Engineer: What surface of the target does the binder cover?

Analyst: A largely helical patch, with aromatic and aliphatic side chains bordered by charged and polar ones, on a helix-turn-helix domain-containing protein from Alphaproteobacteria. The structures and binding effects are all computed, and none is confirmed by experiment.

Engineer: The target sequence is: MHQVSPKTDAALVGDLLCGGEAIAEFLFGDRKFRRKVYNLVEAARLPTFRLGNSIYARKSVLLDWIAAQEKSQTQSLFRAR

The starting binder, a nanobody, is: QVQLVESGGGLVQAGGSLRLSCAASERYDDIFAMGWFRQAPGKEREFVAAISWILSRTDYADSVKGRFTISRDNNKNTISLQMNSLKPEDTAVYYCAASDSLFAGDSESTYKHWGQGTQVTVSS

Computed backbone of the complex, before any changes:
């Protein structure tokens, strides 16, 4: 098995988004959409974590989550009964 | 309740261009996708284009790819459809639709909110 790098890797640190505005800019293309981010977080629909009063997300985790959501929605349509 | 209002329809010569716009009645933070459908006389309504707010992902019907471009206005809760190289077969009523699903699709059932439509007529 390949060893797992520590989460303090410089690439992992550069992957981090801090705050709803940064996440909104990444997901929706503009900081003004921060309330869409907060709504998703409150509905437990967005993979984020908290450190103190701030919400964080990793770009790579968000991209994986987006891909999983697309796949799940397509599979649900094919398996709908 | 979200109300959608289309504008920009009209009469245009084949080969011409039109730009449709769709505005939501108010800003809704739980709308994540919007799209355009069209219905020609005597035909079923068909998908044209959609845009999701997530990563501004777009999807197009094969019949309009390369000619139509969907975009959104970050300052307003609106989308636009730029229609270039129009053909007589593009003649239809164009409907704007909106969804609380994260991803826009080509299925009408994922769209909960619909506009009244705007007529586009392309003469040869």
């Amino acid at each position: 098995m390949h060893q797992v790098s520590p989460k303090t890797d410089a690439a992992l640190v550069g992957d981090l988004l801090c705050g709803g505005e940064a996440i909104a800019e990444f997901l929706f293309g503009d900081r003004k959409f921060r309330r869409k981010v907060y709504n998703l977080v409150e509905a437990a629909r967005l993979p984020t974590f908290r450190l103190g009063n701030s919400i964080y997300a990793r770009k790579s985790v968000l991209l994986d989550w987006i891909a999983a959501q697309e796949k799940s929605q397509t599979q649900s349509l094919f398996r709908a009964r | 309740q979200v109300q959608l209002v289309e504008s920009g329809g009209g009469l245009v010569q084949a080969g011409g261009s039109l730009r449709l716009s769709c505005a939501a009645s108010e800003r809704y933070d739980d709308i994540f996708a919007m799209g355009w459908f069209r219905q020609a006389p005597g035909k079923e309504r068909e998908f044209v284009a959609a845009i999701s707010w997530i990563l501004s992902r777009t999807d197009y019907a094969d019949s309009v790819k390369g000619r139509f471009t969907i975009s959104r206005d970050n300052n307003k809760n609106t989308i636009s459809l730029q229609m270039n190289s129009l053909k007589p077969e593009d003649t239809a009523v164009y409907y704007c639709a909106a969804s609380d699903s994260l991803f826009a699709g080509d299925s009408e059932s994922t769209y909960k909110h619909w506009g009244q439509g705007t007529q586009v007529t392309v003469s040869s």

How do they meet?

Analyst: Numbering runs sequentially along each chain, not by an antibody scheme. Binder F32, W53 and I54 gather around target F28, while binder L102 and F103 cover target W65 and I66. Binder R57 forms a salt bridge with target E70.

Engineer: Does the first step, L55F with L102E and F103L, leave binding unchanged?

Analyst: Yes, predicted binding is about the same, so the start remains the working design. Binder F55 adds contact with target F26 and L63, E102 trades target L40 for a salt bridge to R45, and L103 leaves target I66 and E70 while reaching Q73. Gains and losses may cancel.

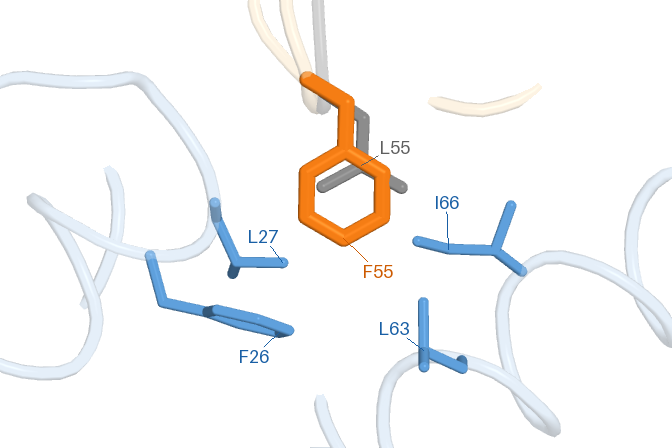
L55F beside target F26, L27, L63 and I66, with the old side chain gray, the new one orange and target residues blue. Dashes in these pictures mark polar contacts in a single prediction; the text goes by what most predictions agree on, which may be fewer bonds.

Engineer: Say whether D29L with R57A raises binding.

Analyst: It doesn't; it lowers predicted binding. Binder D29 lies against target R35, and R57 pairs with target E70. The variant has no reliable pose, but removing both complementary charges is a plausible cause.

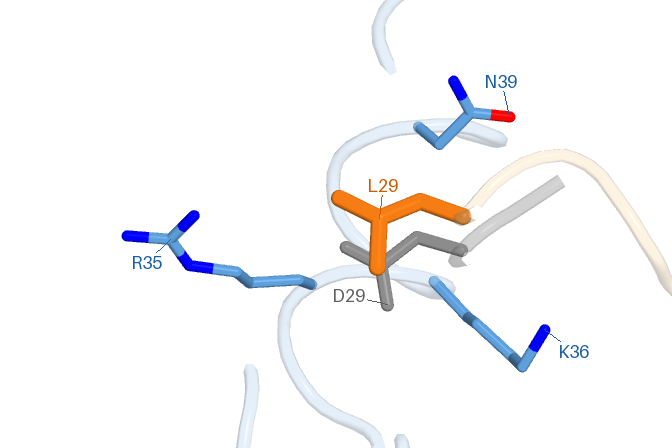
D29L near target R35, K36 and N39.

Engineer: Is D29R with L55N harmful or helpful to the complex?

Analyst: Very harmful, by prediction, and the binder's placement is uncertain. Arginine may repel target R35, while asparagine puts a polar amide where leucine rests on target L27 and I66.

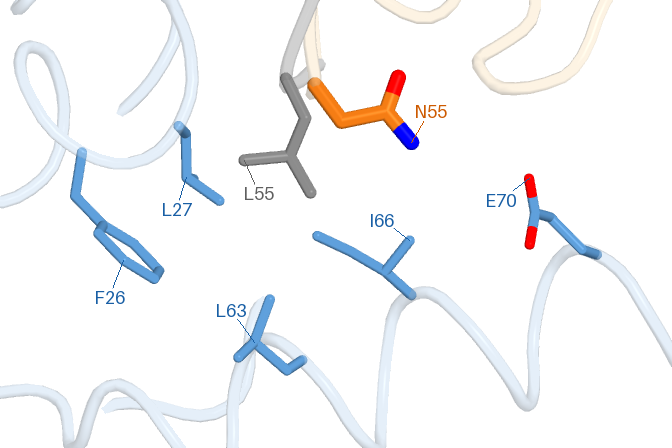
L55N laid onto the earlier pose, near target L27 and I66.

Engineer: Is the F32Y, D106R variant better, worse or the same as the working design?

Analyst: Better in the predictions, and it becomes the working design. Binder Y32 keeps the ring's contacts with target F28, K36 and L40 and adds a hydrogen bond to the K36 backbone. Binder position 106 has no steady contact either way, so the hydroxyl is the likelier contributor, though this step doesn't isolate it.

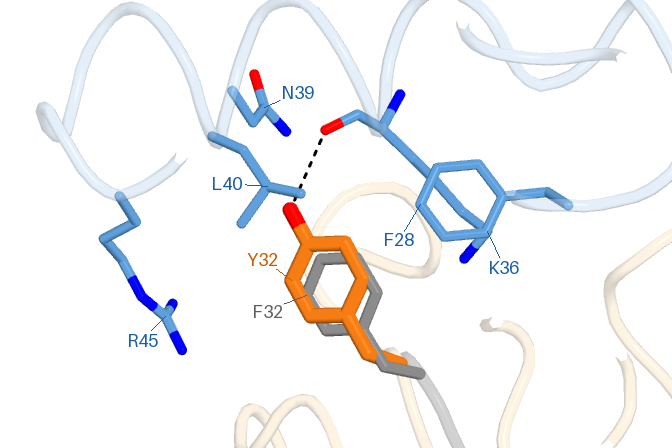
F32Y among target F28, K36 and L40.

Engineer: Does Y32Q with I54F leave binding unchanged?

Analyst: No, predicted binding falls sharply, with no dependable pose. Glutamine probably cannot replace the packing of the tyrosine ring, and phenylalanine may crowd the space binder I54 fills against target F28, W65 and I66.

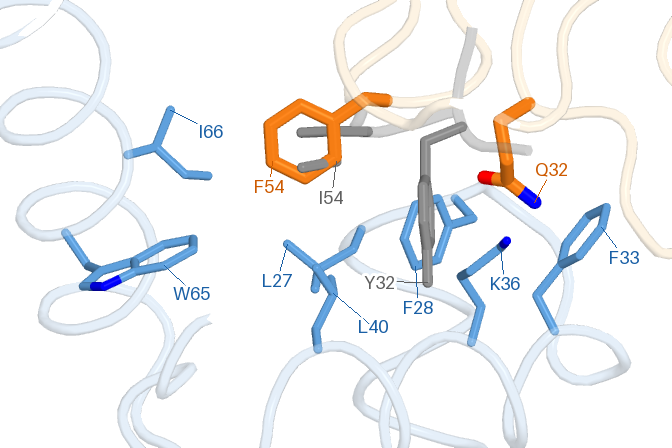
I54F and Y32Q near target F28, K36, W65 and I66.

Engineer: Say whether Y28L with F103P raises binding.

Analyst: It doesn't; modelled binding drops. Binder L28 keeps the backbone hydrogen bond to target K36. Proline at 103 retains target E70 but loses I66, Q69 and the bond to Q73, and binder I54 slips off target W65. The lost packing is the likely cost.

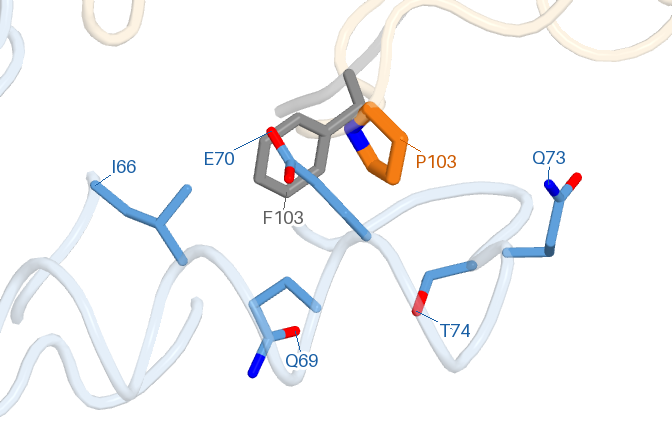
F103P beside target I66, Q69, E70 and Q73.

Engineer: Is Y32L with L55N harmful or helpful?

Analyst: Strongly harmful in the model, which leaves the pose unresolved. Leucine cannot make tyrosine's side-chain bond to the target K36 backbone, and asparagine presumably suits hydrophobic target I66 poorly.

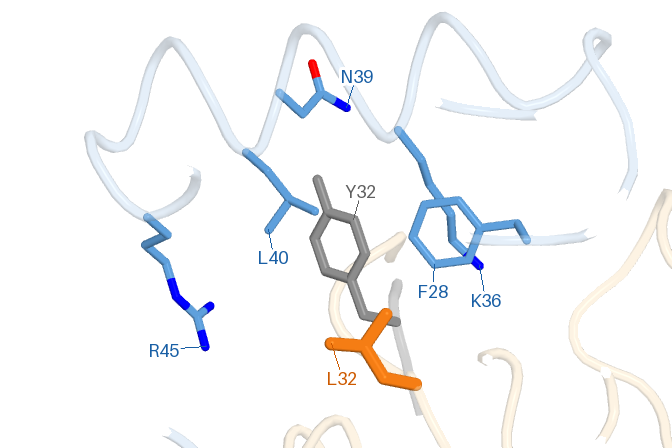
Y32L near target F28, K36 and L40.

Engineer: Is R57K with F103Y better, worse or the same?

Analyst: Worse, as predicted here, although both edits are conservative. Binder K57 keeps the salt bridge to target E70 but no longer packs against it. Binder Y103 swaps packing on target I66 for a hydrogen bond to its backbone, which may be a poor exchange.

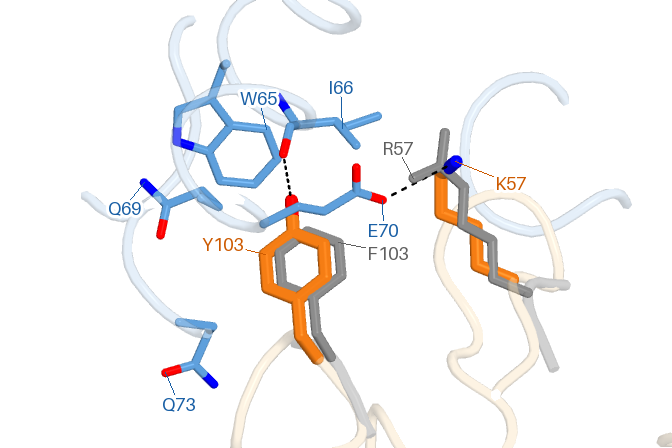
F103Y and R57K beside target I66, Q69 and E70.

Engineer: Do W53K, R57N and T110S leave binding unchanged?

Analyst: No, computed binding goes far down, and no clear pose emerges. Lysine replaces a ring lying on target F28, F33 and K36, possibly repelling that last residue, and asparagine cannot form the salt bridge to target E70. Binder T110 has no steady contact to lose.

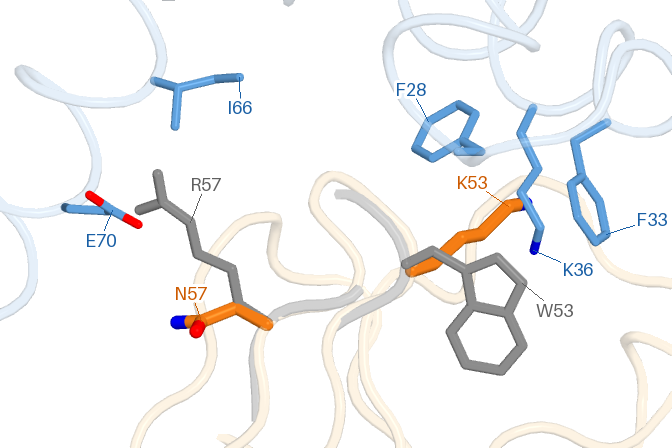
W53K and R57N laid onto the earlier pose, near target F28, F33, K36 and E70.

Engineer: Say whether Y32F with W53L raises binding.

Analyst: It doesn't; binding is expected to weaken. Binder F32 gives up the hydrogen bond to target K36, and L53 touches target F28 and K36 but falls short of F33. Either loss could matter.

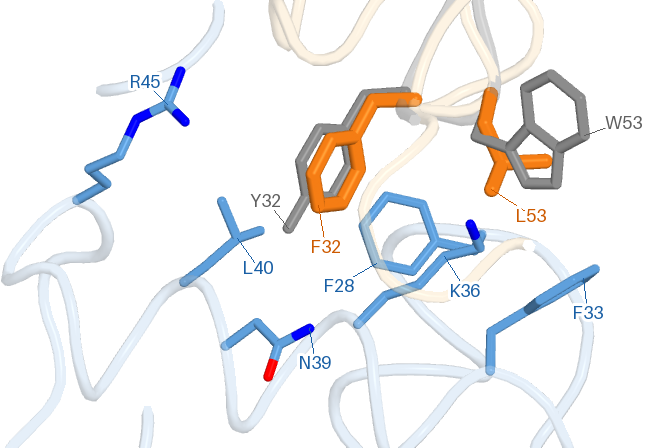
Y32F and W53L beside target F28, F33 and K36.

Engineer: Is W53L with L55G harmful or helpful?

Analyst: Severely harmful, by prediction. There is no trustworthy pose, so the reasons are inferred: binder 53 again loses its ring, and glycine leaves no side chain for target I66 and may loosen CDR2.

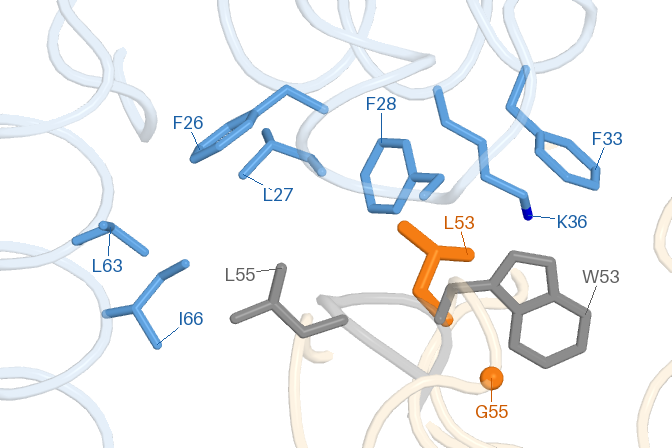
W53L and L55G laid onto the earlier pose, near target L27, F28, F33 and I66.

Engineer: How does the R57E, F103Y, G105S variant compare with the working design?

Analyst: It is predicted to be far worse, with no settled placement. Glutamate at binder 57 would face target E70, probably turning attraction into repulsion. The other edits may contribute, though binder G105 only grazes target Q73.

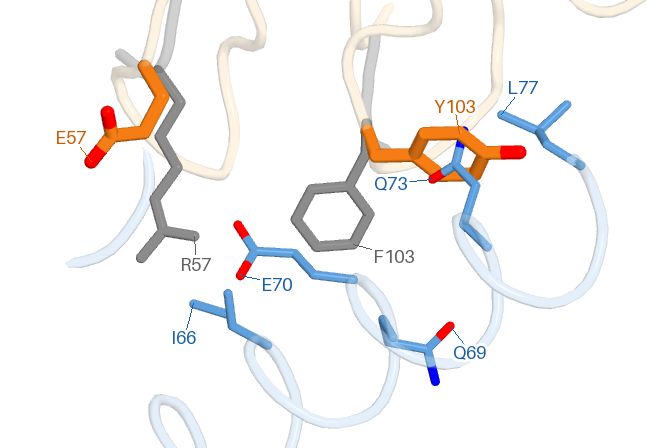
F103Y and R57E laid onto the earlier pose, near target I66, E70 and Q73.

Engineer: Do Y28T, W53Y and S101E leave binding unchanged?

Analyst: No, predicted binding goes up, and all three join the working design. Binder T28 keeps the backbone bond to target K36, and Y53 still covers target F28, F33 and K36. Binder 101 loses a faint touch on target R45, and R57 its packing against target E70. These contacts don't explain the gain.

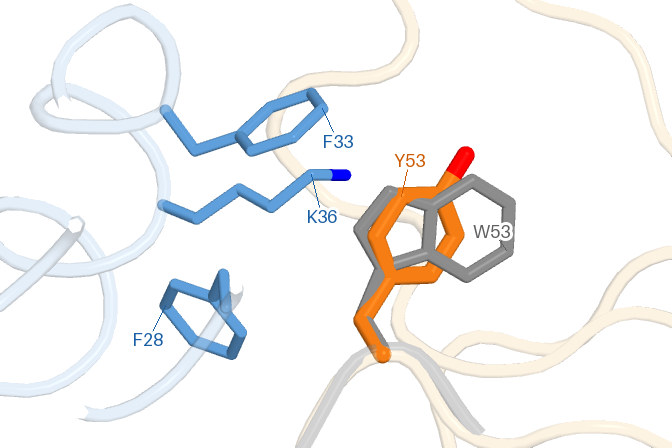
W53Y against target F28, F33 and K36.

Engineer: Say whether Y32W with F103K raises binding.

Analyst: It doesn't; it greatly lowers modelled binding, and the pose shifts. Binder W32 retains its packing partners but loses the hydrogen bond to target K36. Binder K103 keeps only target E70, leaving I66 and Q69, which suggests a complementary charge is no substitute for the ring.

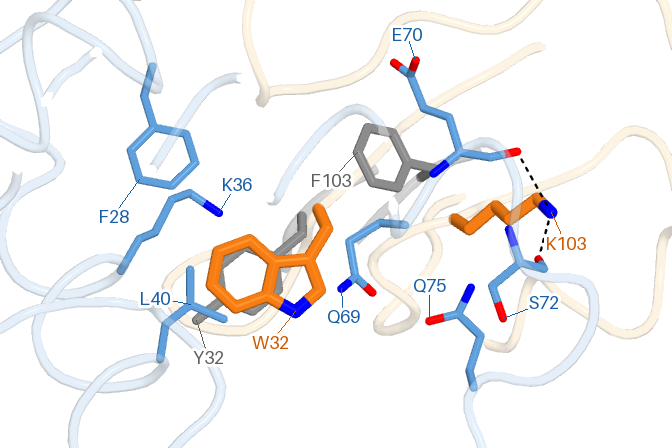
Y32W and F103K near target F28, K36, Q69 and E70.

Engineer: Are A33L, L55R and T110D harmful or helpful?

Analyst: Neither; the prediction is roughly neutral, and they aren't kept. Binder R55 leaves target I66 but lies along F26 and L27, bonding to both backbones. Its long aliphatic stem may stand in for leucine. Binder 33 and 110 make no steady contact before or after.

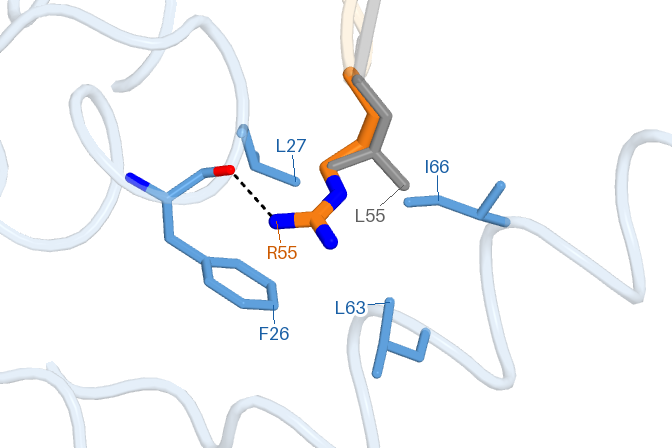
L55R beside target F26, L27 and I66.

Engineer: Is A33L with S52A better, worse or the same?

Analyst: Better by prediction, so both enter the working design. Neither position steadily touches the target before or after, so contacts offer no explanation. They adjoin binder Y32 and Y53 and might help position those rings.

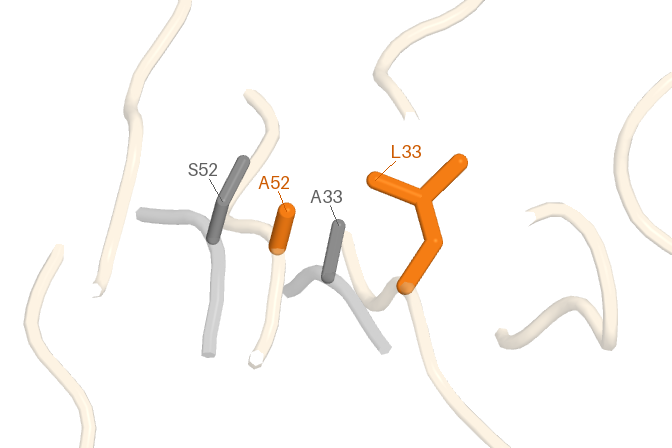
A33L and S52A, with no target residue close enough to draw.

Engineer: Do A52S, Y53L and E101S leave binding unchanged?

Analyst: No, computed binding drops steeply. Binder L53 holds target F28 but loses F33 and K36. Although binder K76 picks up target F33, binder I54, N74 and L102 lose contacts with target W65, K32 and R45, respectively. The missing ring is a likely cause, but the two reversions may share the blame.

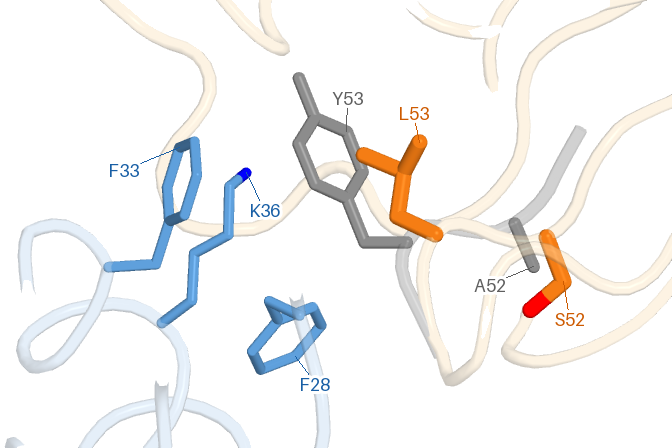
Y53L and A52S near target F28, F33 and K36.

Engineer: Say whether Y32Q with L55W raises binding.

Analyst: It doesn't; predicted binding is much weaker and the pose is in doubt. Glutamine removes the ring lying against target F28, K36 and L40, and tryptophan may be too bulky beside target L27 and I66.

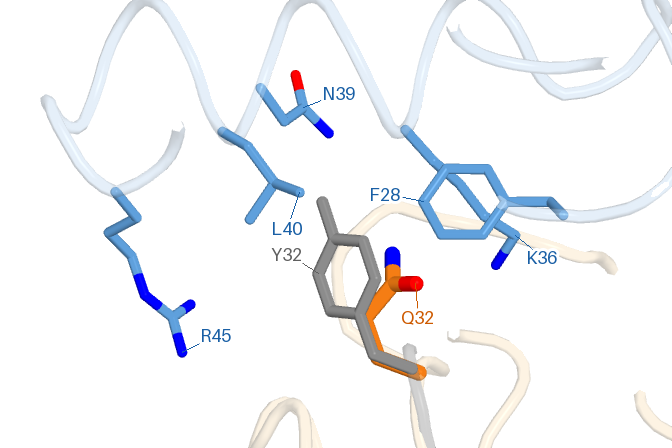
Y32Q laid onto the earlier pose, near target F28, K36 and L40.

Engineer: Is L55V with L102Y harmful or helpful?

Analyst: Very harmful in the model. Binder V55 keeps its backbone bond to target L27 but no longer reaches I66. Binder Y102 keeps target L40 and gains A44, but loses R45 and W65. Binder D100 also loses its bond to target R45, and a new one from Y32 to target N39 apparently cannot compensate.

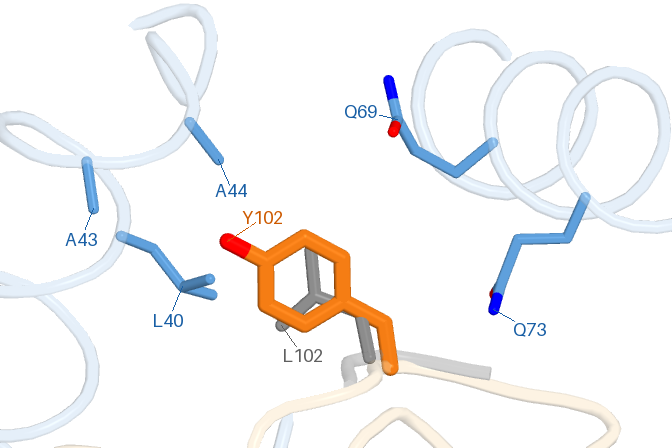
L102Y near target L40 and A44, with the old binder laid onto the new pose.

Engineer: Which design is best overall?

Analyst: The one carrying Y28T, F32Y, A33L, S52A, W53Y, S101E and D106R. It is predicted to bind far better than the start, with a confidently modelled interface.

Its sequence is: QVQLVESGGGLVQAGGSLRLSCAASERTDDIYLMGWFRQAPGKEREFVAAIAYILSRTDYADSVKGRFTISRDNNKNTISLQMNSLKPEDTAVYYCAASDELFAGRSESTYKHWGQGTQVTVSS

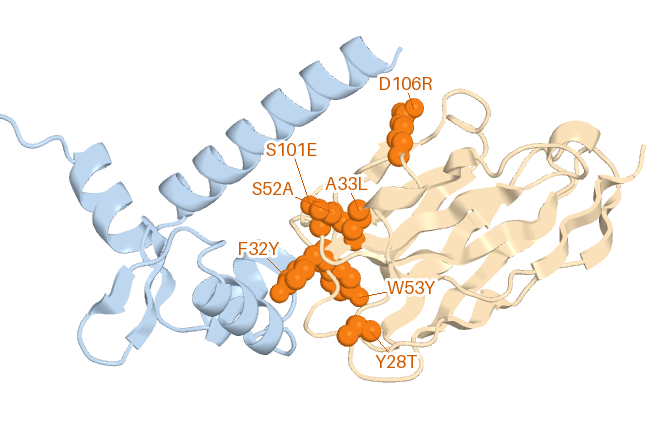
The whole final complex, with the target pale blue, the binder pale orange and side chains that differ from the start as orange spheres.

Engineer: What does this target want from a binder?

Analyst: The predictions favor rings around target F28 and K36: tyrosine at binder 32, which both packs and hydrogen-bonds, and an aromatic at 53 that reaches target F33. They favor hydrophobic I54, L102 and F103 on the binder over target W65 and I66, and complementary charges at the edges, binder D29 for target R35 and binder R57 for target E70. Binder 55 pairs with the backbone of target L27; leucine suits it, and phenylalanine and arginine appear tolerated.

Because the edits come in groups, each preference is an inference. Still, the predictions argue against removing the rings at binder 32, 53 or 103, enlarging 32, 54 or 102, replacing R57, or putting a short side chain or tryptophan at 55.